The target is an aminomethyltransferase beta-barrel domain-containing protein from Micrococcales, possibly just one domain of it. Its binding site spans several strands and their neighboring loops.

Target sequence: MGTDTKTNTVTIGTAELLGVNVIVGDHARWCGPAPEGEVDVLAQVRAHGEQYRAKAWAQGEDLHVHLSESIRGVAPGQSVVLYDDTRVIGSATISSTDRIKRKRPCPQGRRPFRTSR

The starting design, a 93-residue minibinder: MIVKSFKEFKKEILKAIKNGKKSADFTIIKGKDEYIEPSVHFHRDKNGNLEEKDGASALIEFFKNGKPTGLYPIFSDRPFKDILKELKKLLFQ

Computed backbone of the complex, before any changes:
Amino acid sequence: MGTDTKTNTVTIGTAELLGVNVIVGDHARWCGPAPEGEVDVLAQVRAHGEQYRAKAWAQGEDLHVHLSESIRGVAPGQSVVLYDDTRVIGSATISSTDRIKRKRPCPQGRRPFRTSR
Amino acid sequence: MIVKSFKEFKKEILKAIKNGKKSADFTIIKGKDEYIEPSVHFHRDKNGNLEEKDGASALIEFFKNGKPTGLYPIFSDRPFKDILKELKKLLFQ
Repeated sequence: MGTDTKTNTVTIGTAELLGVNVIVGDHARWCGPAPEGEVDVLAQVRAHGEQYRAKAWAQGEDLHVHLSESIRGVAPGQSVVLYDDTRVIGSATISSTDRIKRKRPCPQGRRPFRTSR
Repeated sequence: MIVKSFKEFKKEILKAIKNGKKSADFTIIKGKDEYIEPSVHFHRDKNGNLEEKDGASALIEFFKNGKPTGLYPIFSDRPFKDILKELKKLLFQ
């Protein structure tokens, strides 16, 4: 039989199904000096793909990218590239990803986003 | 757009610049199951001319056997002519 009968179904990856909105990269490269503090950027993971609004900052050789929306098809080992409008301004090799629940205004009578599992 | 030589690539880039495009996407076939996907981006002043010091950048993705094997930036940190020379070297040599 070509399959081990492990019960790994609980590990099919919430990030793979729901996407990620946090990317950490290593071996960061910048156009000129690394930015000081947080910058608003567009992030892209494929040369002919979509660009996504994000906030980014450098931390040594690491790059932190917090996307305004979750995106799928992003995995460690791939690259993330940052843009200012049409300018490529930075890049890194993705080392980890995460999904952080975005804080929403909490209208009266409304549940937080994640309570509707 | 598929291009087969640097001459063709340069012609299409200059055409895209003249036509006011923000970017141009290309495919370069390197062999059986091997190709390159550059995307070249143009940065213009108020008059629509490329910025003299940093008028272009690019993103290049390499593919082998249908899989991406690298994604490489060319930063907007030098004049367009120098970017074009680097693209020639990376894509056609």

On the target, the site combines nonpolar residues (Val45, Ala47, Val81, Trp30, Val88) with polar and charged ones (Arg46, His48, Thr86, Arg87). Every structure and binding change described here comes from computation, not from experiment. Each step mutates the binder and compares the result with the parent sequence, the best design up to that point.

The first step is Asp77Asn, in a binder loop where the aspartate grazes the target's Cys31. The variant is predicted to underperform the parent sequence. Asparagine sits more fully against Cys31, but the binder's Asp54 loses its backbone hydrogen bond to the target's Arg87. These contacts offer no firm explanation.

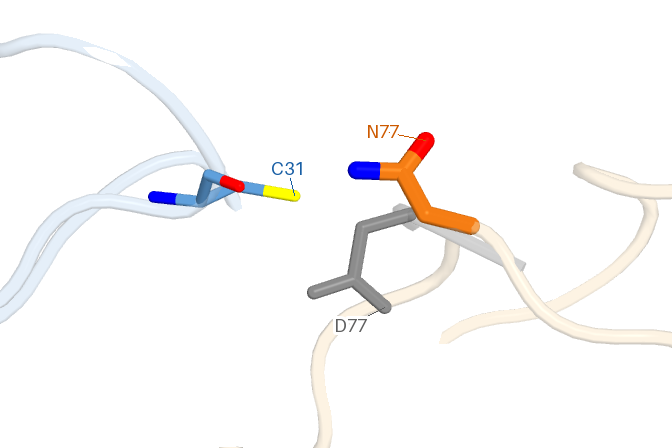
Asp77Asn beside target Cys31, with the old side chain in gray, the new one in orange and target residues in blue. Dashes in these pictures mark polar contacts in a single prediction; the description keeps to bonds found in a majority of the models.

Ala58Arg replaces a third-strand alanine that only brushes the target's Val88. With this mutation, predicted affinity falls steeply. The complex cannot be modelled reliably, perhaps because a long, charged side chain has no room where a methyl group sat.

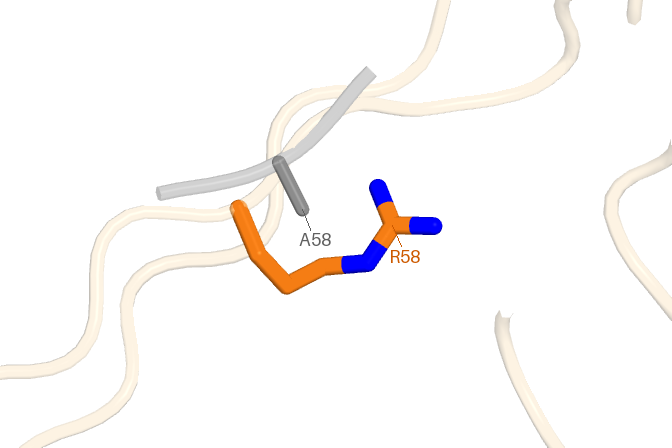
Ala58Arg, with no target residue near enough to be drawn.

Glu37Asp and Tyr72Asn come together. Glu37, in the second strand, rests against the target's His48, while Tyr72, in the fourth, makes no lasting target contact. The pair is predicted to enhance affinity, and both mutations enter the parent sequence. Asp37 keeps its contact and adds a hydrogen bond to His48, while Asn72 stays clear of the target. The shorter acid may meet the histidine ring better, though neither mutation can be credited alone.

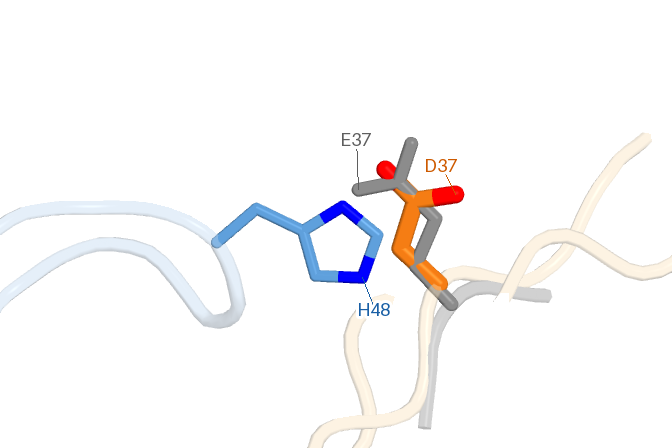
Glu37Asp beside target His48.

Asp77Val puts a nonpolar side chain at the loop position that skims the target's Cys31. It appears to impair predicted binding severely. No dependable pose emerges. Valine branches close to the backbone and lacks a polar tip, and either feature could disturb this loop.

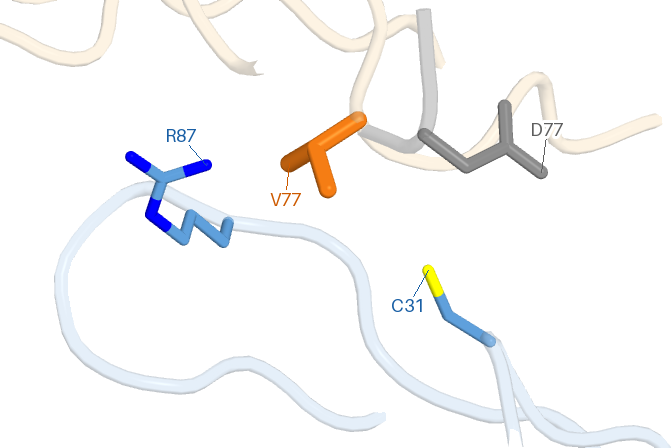
Asp77Val laid onto the parent's pose, with target Cys31 and Arg87.

Leu71Ala shortens a fourth-strand leucine that lies across the target's Val45, Ala47, Ser79 and Val81. The variant is modelled as far weaker than the parent sequence. Alanine retains only a faint contact with Ser79, and the binder's Asp37 loses its hydrogen bond to the target's His48. New hydrogen bonds to the target's backbone at Ala47 and Thr86 apparently cannot make up for leaving a largely hydrophobic patch uncovered.

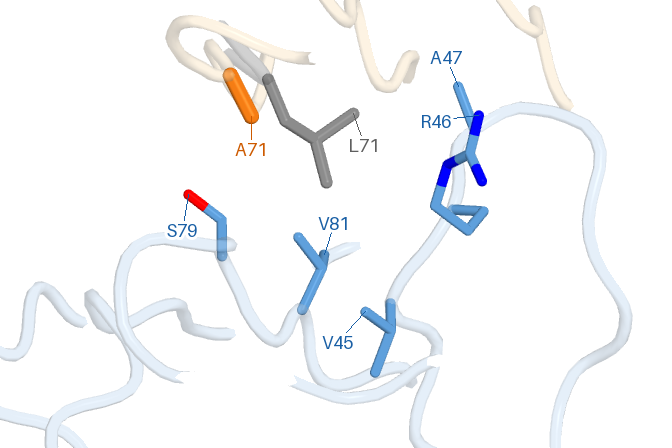
Leu71Ala with target Val45, Arg46, Ala47, Ser79 and Val81.

The next step combines Phe26Leu and Leu71Gln. Phe26, in the first strand, hydrogen-bonds through its backbone to the target's His48, and Leu71 covers the patch just described. Affinity is expected to drop sharply. The binder's placement becomes uncertain. A polar amide probably suits the patch poorly, but the lost aromatic ring may matter too.

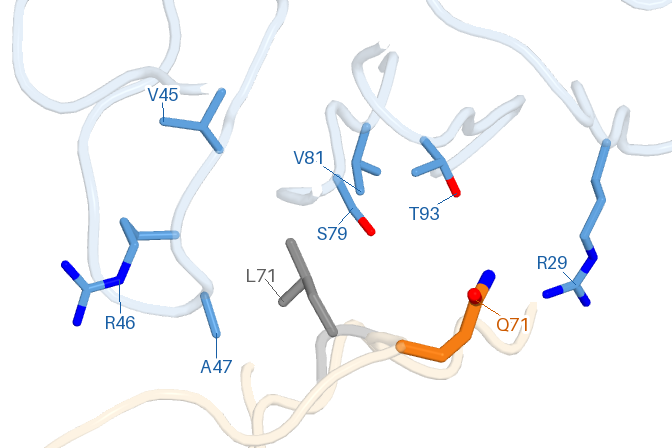
Leu71Gln laid onto the parent's pose, with target residues including Val45, Ala47, Ser79 and Val81.

Pro38Phe changes a second-strand residue whose backbone hydrogen-bonds to the target's His48. The computed result is a large reduction in affinity. That bond survives, but the binder's Lys22 leaves the target's Thr86, and its Asp54 loses the backbone bond to Arg87. Proline's compact, rigid ring may help shape the binding face.

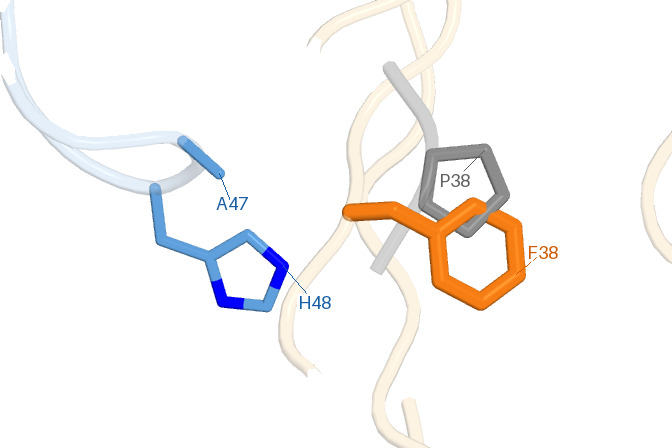
Pro38Phe with target Ala47 and His48.

Glu51Lys reverses the charge of a loop residue in light contact with the target's Arg87. It appears to weaken predicted binding. Lysine finds no stable partner, and the backbone bond from the binder's Asp54 to Arg87 disappears. A positive charge is likely unwelcome so near an arginine.

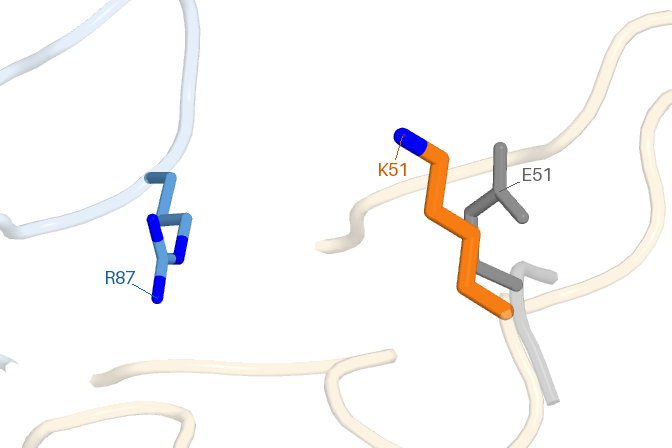
Glu51Lys beside target Arg87.

Leu71Val and Phe75Val shrink two hydrophobic residues at once. Leu71 covers the target's Val45 and Val81 patch, while Phe75 reaches from a loop to the target's Arg29, Trp30, Cys31, Val88, Ile89 and Gly90. The double variant is predicted to fall far behind the parent sequence. It yields no trustworthy pose. Valine may be too short at either site, but their shares cannot be separated.

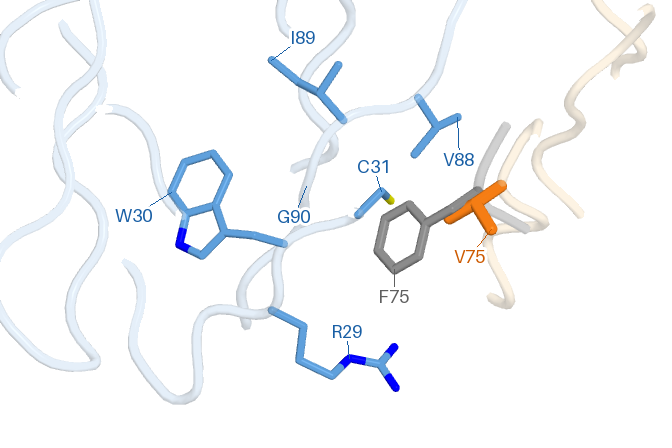
Phe75Val with target Arg29, Trp30, Cys31, Val88, Ile89 and Gly90.

Asp25Glu lengthens a first-strand residue lying against the target's His48, and Phe75His accompanies it, in the pocket between the target's Trp30 and Val88. Affinity is expected to decrease. Glu25 still meets His48, but His75 holds only Cys31 and Val88, and the binder's His41 loses its hydrogen bond to the target's Tyr83. A smaller, more polar ring plausibly fills the pocket less well, although Glu25 may contribute.

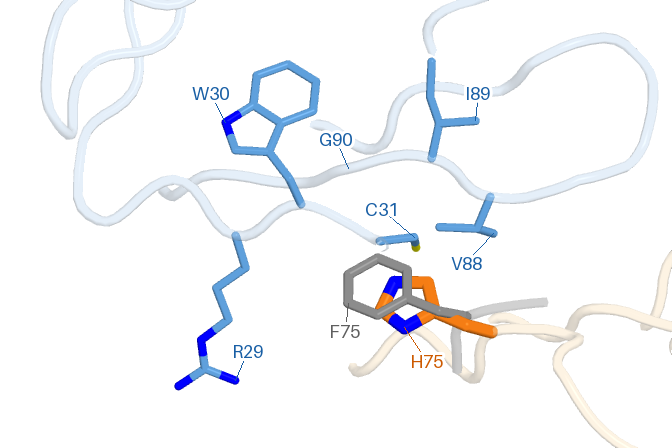
Phe75His with target Arg29, Trp30, Cys31, Val88, Ile89 and Gly90.

Leu71Ile swaps the leucine over the target's Val45, Ala47, Ser79 and Val81 for its isomer. This is predicted to be an affinity-reducing change. Isoleucine keeps Ser79 and Val81 but misses Val45 and Ala47, and the binder's Lys22 and Phe42 lose contacts with the target's Thr86. With size and hydrophobicity essentially unchanged, leucine's branching pattern seems to be what fits.

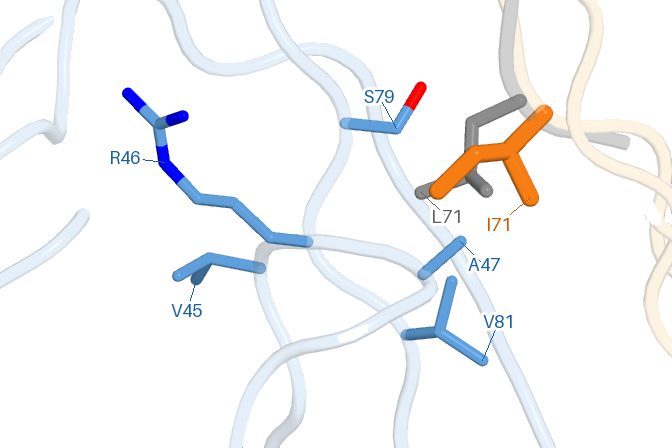
Leu71Ile with target Val45, Arg46, Ala47, Ser79 and Val81.

Phe75Tyr adds a hydroxyl to the ring lodged between the target's Arg29–Cys31 loop and Val88–Gly90 strand. It appears to impair modelled binding greatly. Tyrosine gains a hydrogen bond to the target's Ser91 but gives up Arg29 and Trp30. Accommodating the hydroxyl probably draws the ring away from that wall, a reminder that a new hydrogen bond can cost more than it brings.

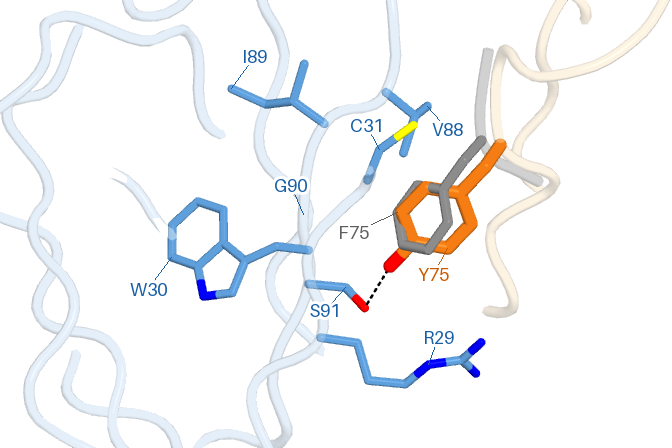
Phe75Tyr with target Arg29, Trp30, Cys31 and Val88 through Ser91.

Asp25Pro and Asp54Leu remove two acids. Asp25 adjoins the target's His48, and Asp54, in a loop, forms both a salt bridge and a backbone hydrogen bond with the target's Arg87. The variant is computed to underperform the parent sequence. Pro25 still touches His48, and Leu54 keeps the backbone bond, but the salt bridge passes to the binder's Glu51. That substitute may be poorer, or proline may strain the first strand.

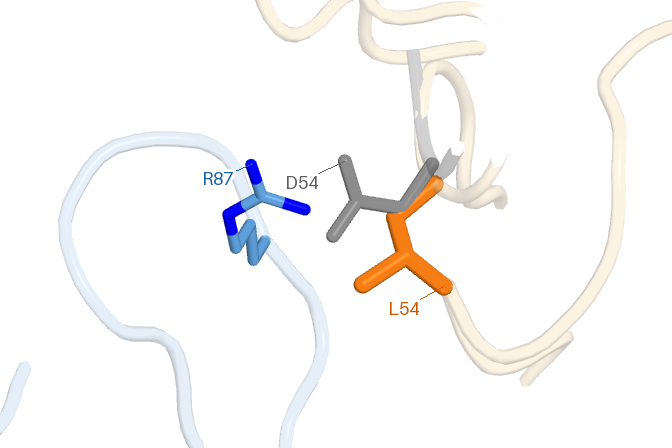
Asp54Leu beside target Arg87.

Asp25Ser comes with Phe42Tyr. Asp25 leans on the target's His48, while the backbone of Phe42, in the second strand, hydrogen-bonds to the target's Thr86. Predicted affinity declines steeply. Ser25 lets go of His48, Tyr42 only skims Thr86, and the binder's Phe26 and His41 lose hydrogen bonds to the target's His48 and Tyr83, respectively. Either mutation could have loosened these neighboring contacts.

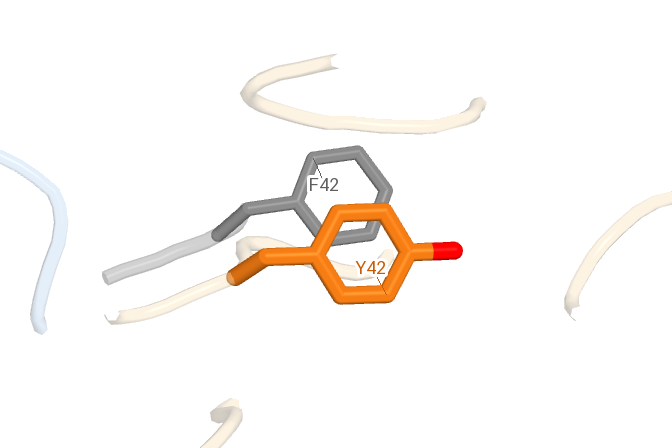
Phe42Tyr, with no target residue near enough to be drawn.

Asp77Asn returns, now in a parent sequence carrying Asp37 and Asn72, where Asp77 still grazes the target's Cys31. Here it is predicted to enhance affinity, and it is carried forward. As before, asparagine settles against Cys31 and the binder's Asp54 loses its backbone bond to the target's Arg87. This time, however, the binder's Ser76 gains hydrogen bonds to the target's Val88 backbone, and its His43 now bonds to the backbone of the target's Thr86. These may account for the reversal, which suggests that a mutation's value depends on the surrounding sequence.

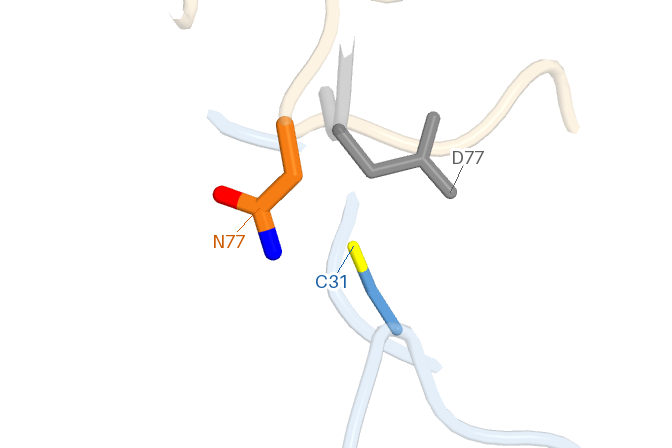
Asp77Asn beside target Cys31.

Pro38Ile revisits the proline whose backbone bonds to the target's His48. It appears to damage predicted binding badly. The bond again persists, but the binder shifts. Its Ser57 loses hydrogen bonds to the target's backbone at Thr86 and Val88, while its Ser76 and Asn77 move against Val88. As with phenylalanine, a bulkier residue lacking proline's constraint seems to disturb distant contacts.

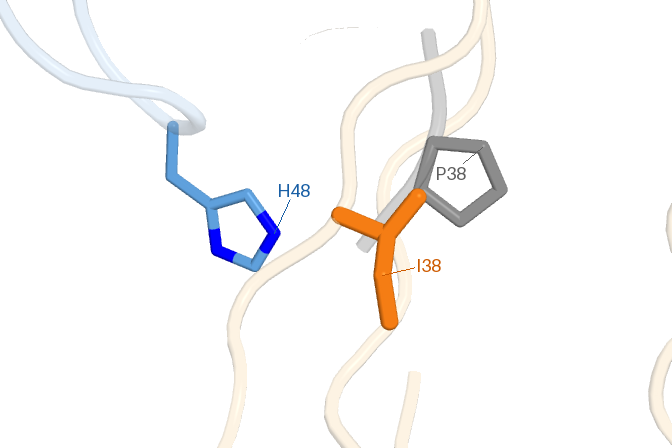
Pro38Ile beside target His48.

His41Met replaces a second-strand histidine that hydrogen-bonds to the target's Tyr83 and nestles against both Tyr83 and Thr86. The variant is predicted to perform far below the parent sequence. Methionine only brushes Tyr83, and the pose moves, separating the binder's Ser57 from the target's Val88 and its Leu71 from Val45. Histidine's flat, hydrogen-bonding ring likely positions the binder in a way a flexible thioether cannot.

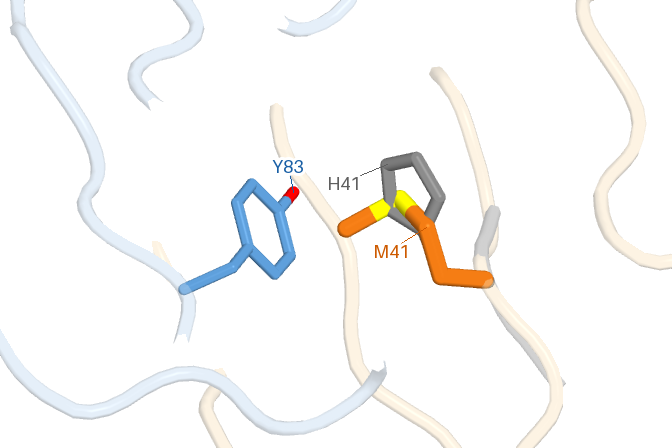
His41Met beside target Tyr83, with the old binder laid onto the new pose.

Phe63Trp enlarges a third-strand residue that makes glancing contact with the target's Arg46. Affinity is expected to fall substantially. Tryptophan keeps no consistent target contact. So small a loss at the interface does not explain the result, and the larger ring may fit poorly within the binder itself.

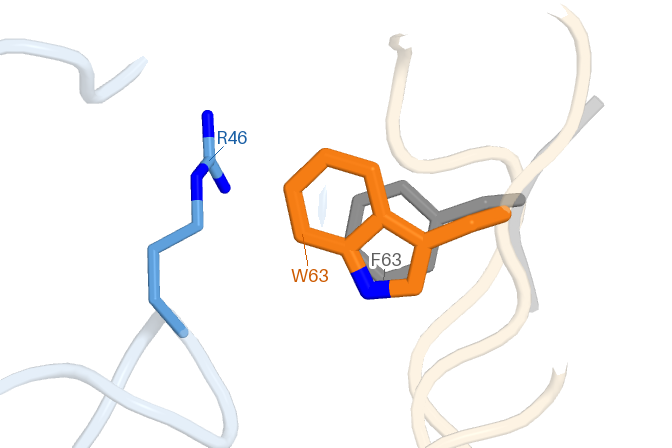
Phe63Trp beside target Arg46.

Leu59Val trims a third-strand leucine that contacts the target's Gln44, Ala47 and Val81. It is predicted to be an affinity-enhancing change and joins the parent sequence. Valine keeps Ala47 and Val81 and releases Gln44, while the binder's Phe75 regains contact with the target's Trp30. Valine favors strands, and its smaller size may let the two surfaces settle together more comfortably.

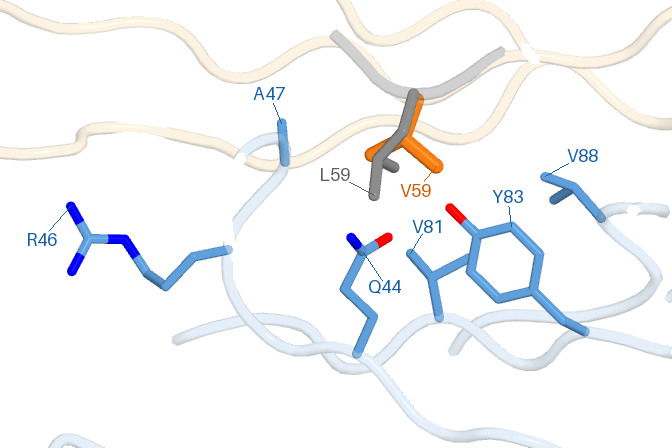
Leu59Val with target Gln44, Arg46, Ala47, Val81, Tyr83 and Val88.

The best design overall carries Glu37Asp, Leu59Val, Tyr72Asn and Asp77Asn. It is predicted to bind far better than the starting design, with a confidently modelled interface.

Final sequence: MIVKSFKEFKKEILKAIKNGKKSADFTIIKGKDEYIDPSVHFHRDKNGNLEEKDGASAVIEFFKNGKPTGLNPIFSNRPFKDILKELKKLLFQ

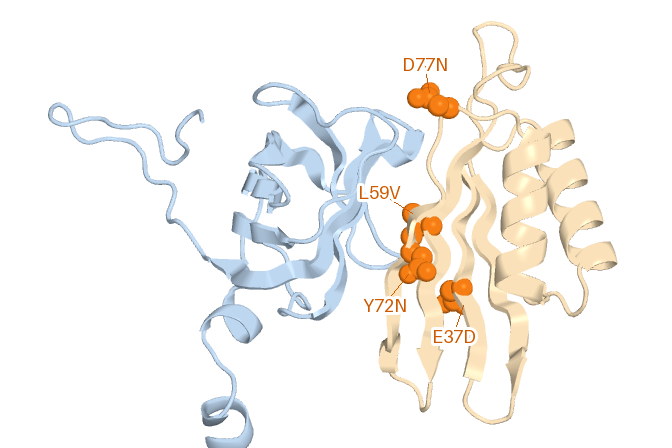
The final complex, with the target in pale blue, the binder in pale orange and side chains that differ from the start as orange spheres.

For this target, the predictions favor two closely fitted hydrophobic anchors on the binder: leucine at 71 over the target's Val45, Ala47 and Val81, and phenylalanine at 75 between the target's Trp30 and Val88. A compact valine at binder position 59 completes the cover of Ala47 and Val81.

Around these they favor a polar network. The binder's His41 bonds to the target's Tyr83, and its His43, Ser57 and Ser76 engage the target's backbone at Thr86 and Val88. Binder acids at 54 and 61 pair with the target's Arg87 and Arg46, while Asp25, Phe26, Asp37 and Pro38 surround the target's His48. Asparagine at binder position 77 is favored only in the background containing Asp37 and Asn72.

In the binder, the predictions argue against shrinking, reshaping or adding polarity to either anchor, replacing Pro38 with a bulky residue, and giving up the ring of His41. They also disfavor lysine at 51, arginine at 58, tryptophan at 63 and valine at 77, even though the original residues there make only slight contact with the target.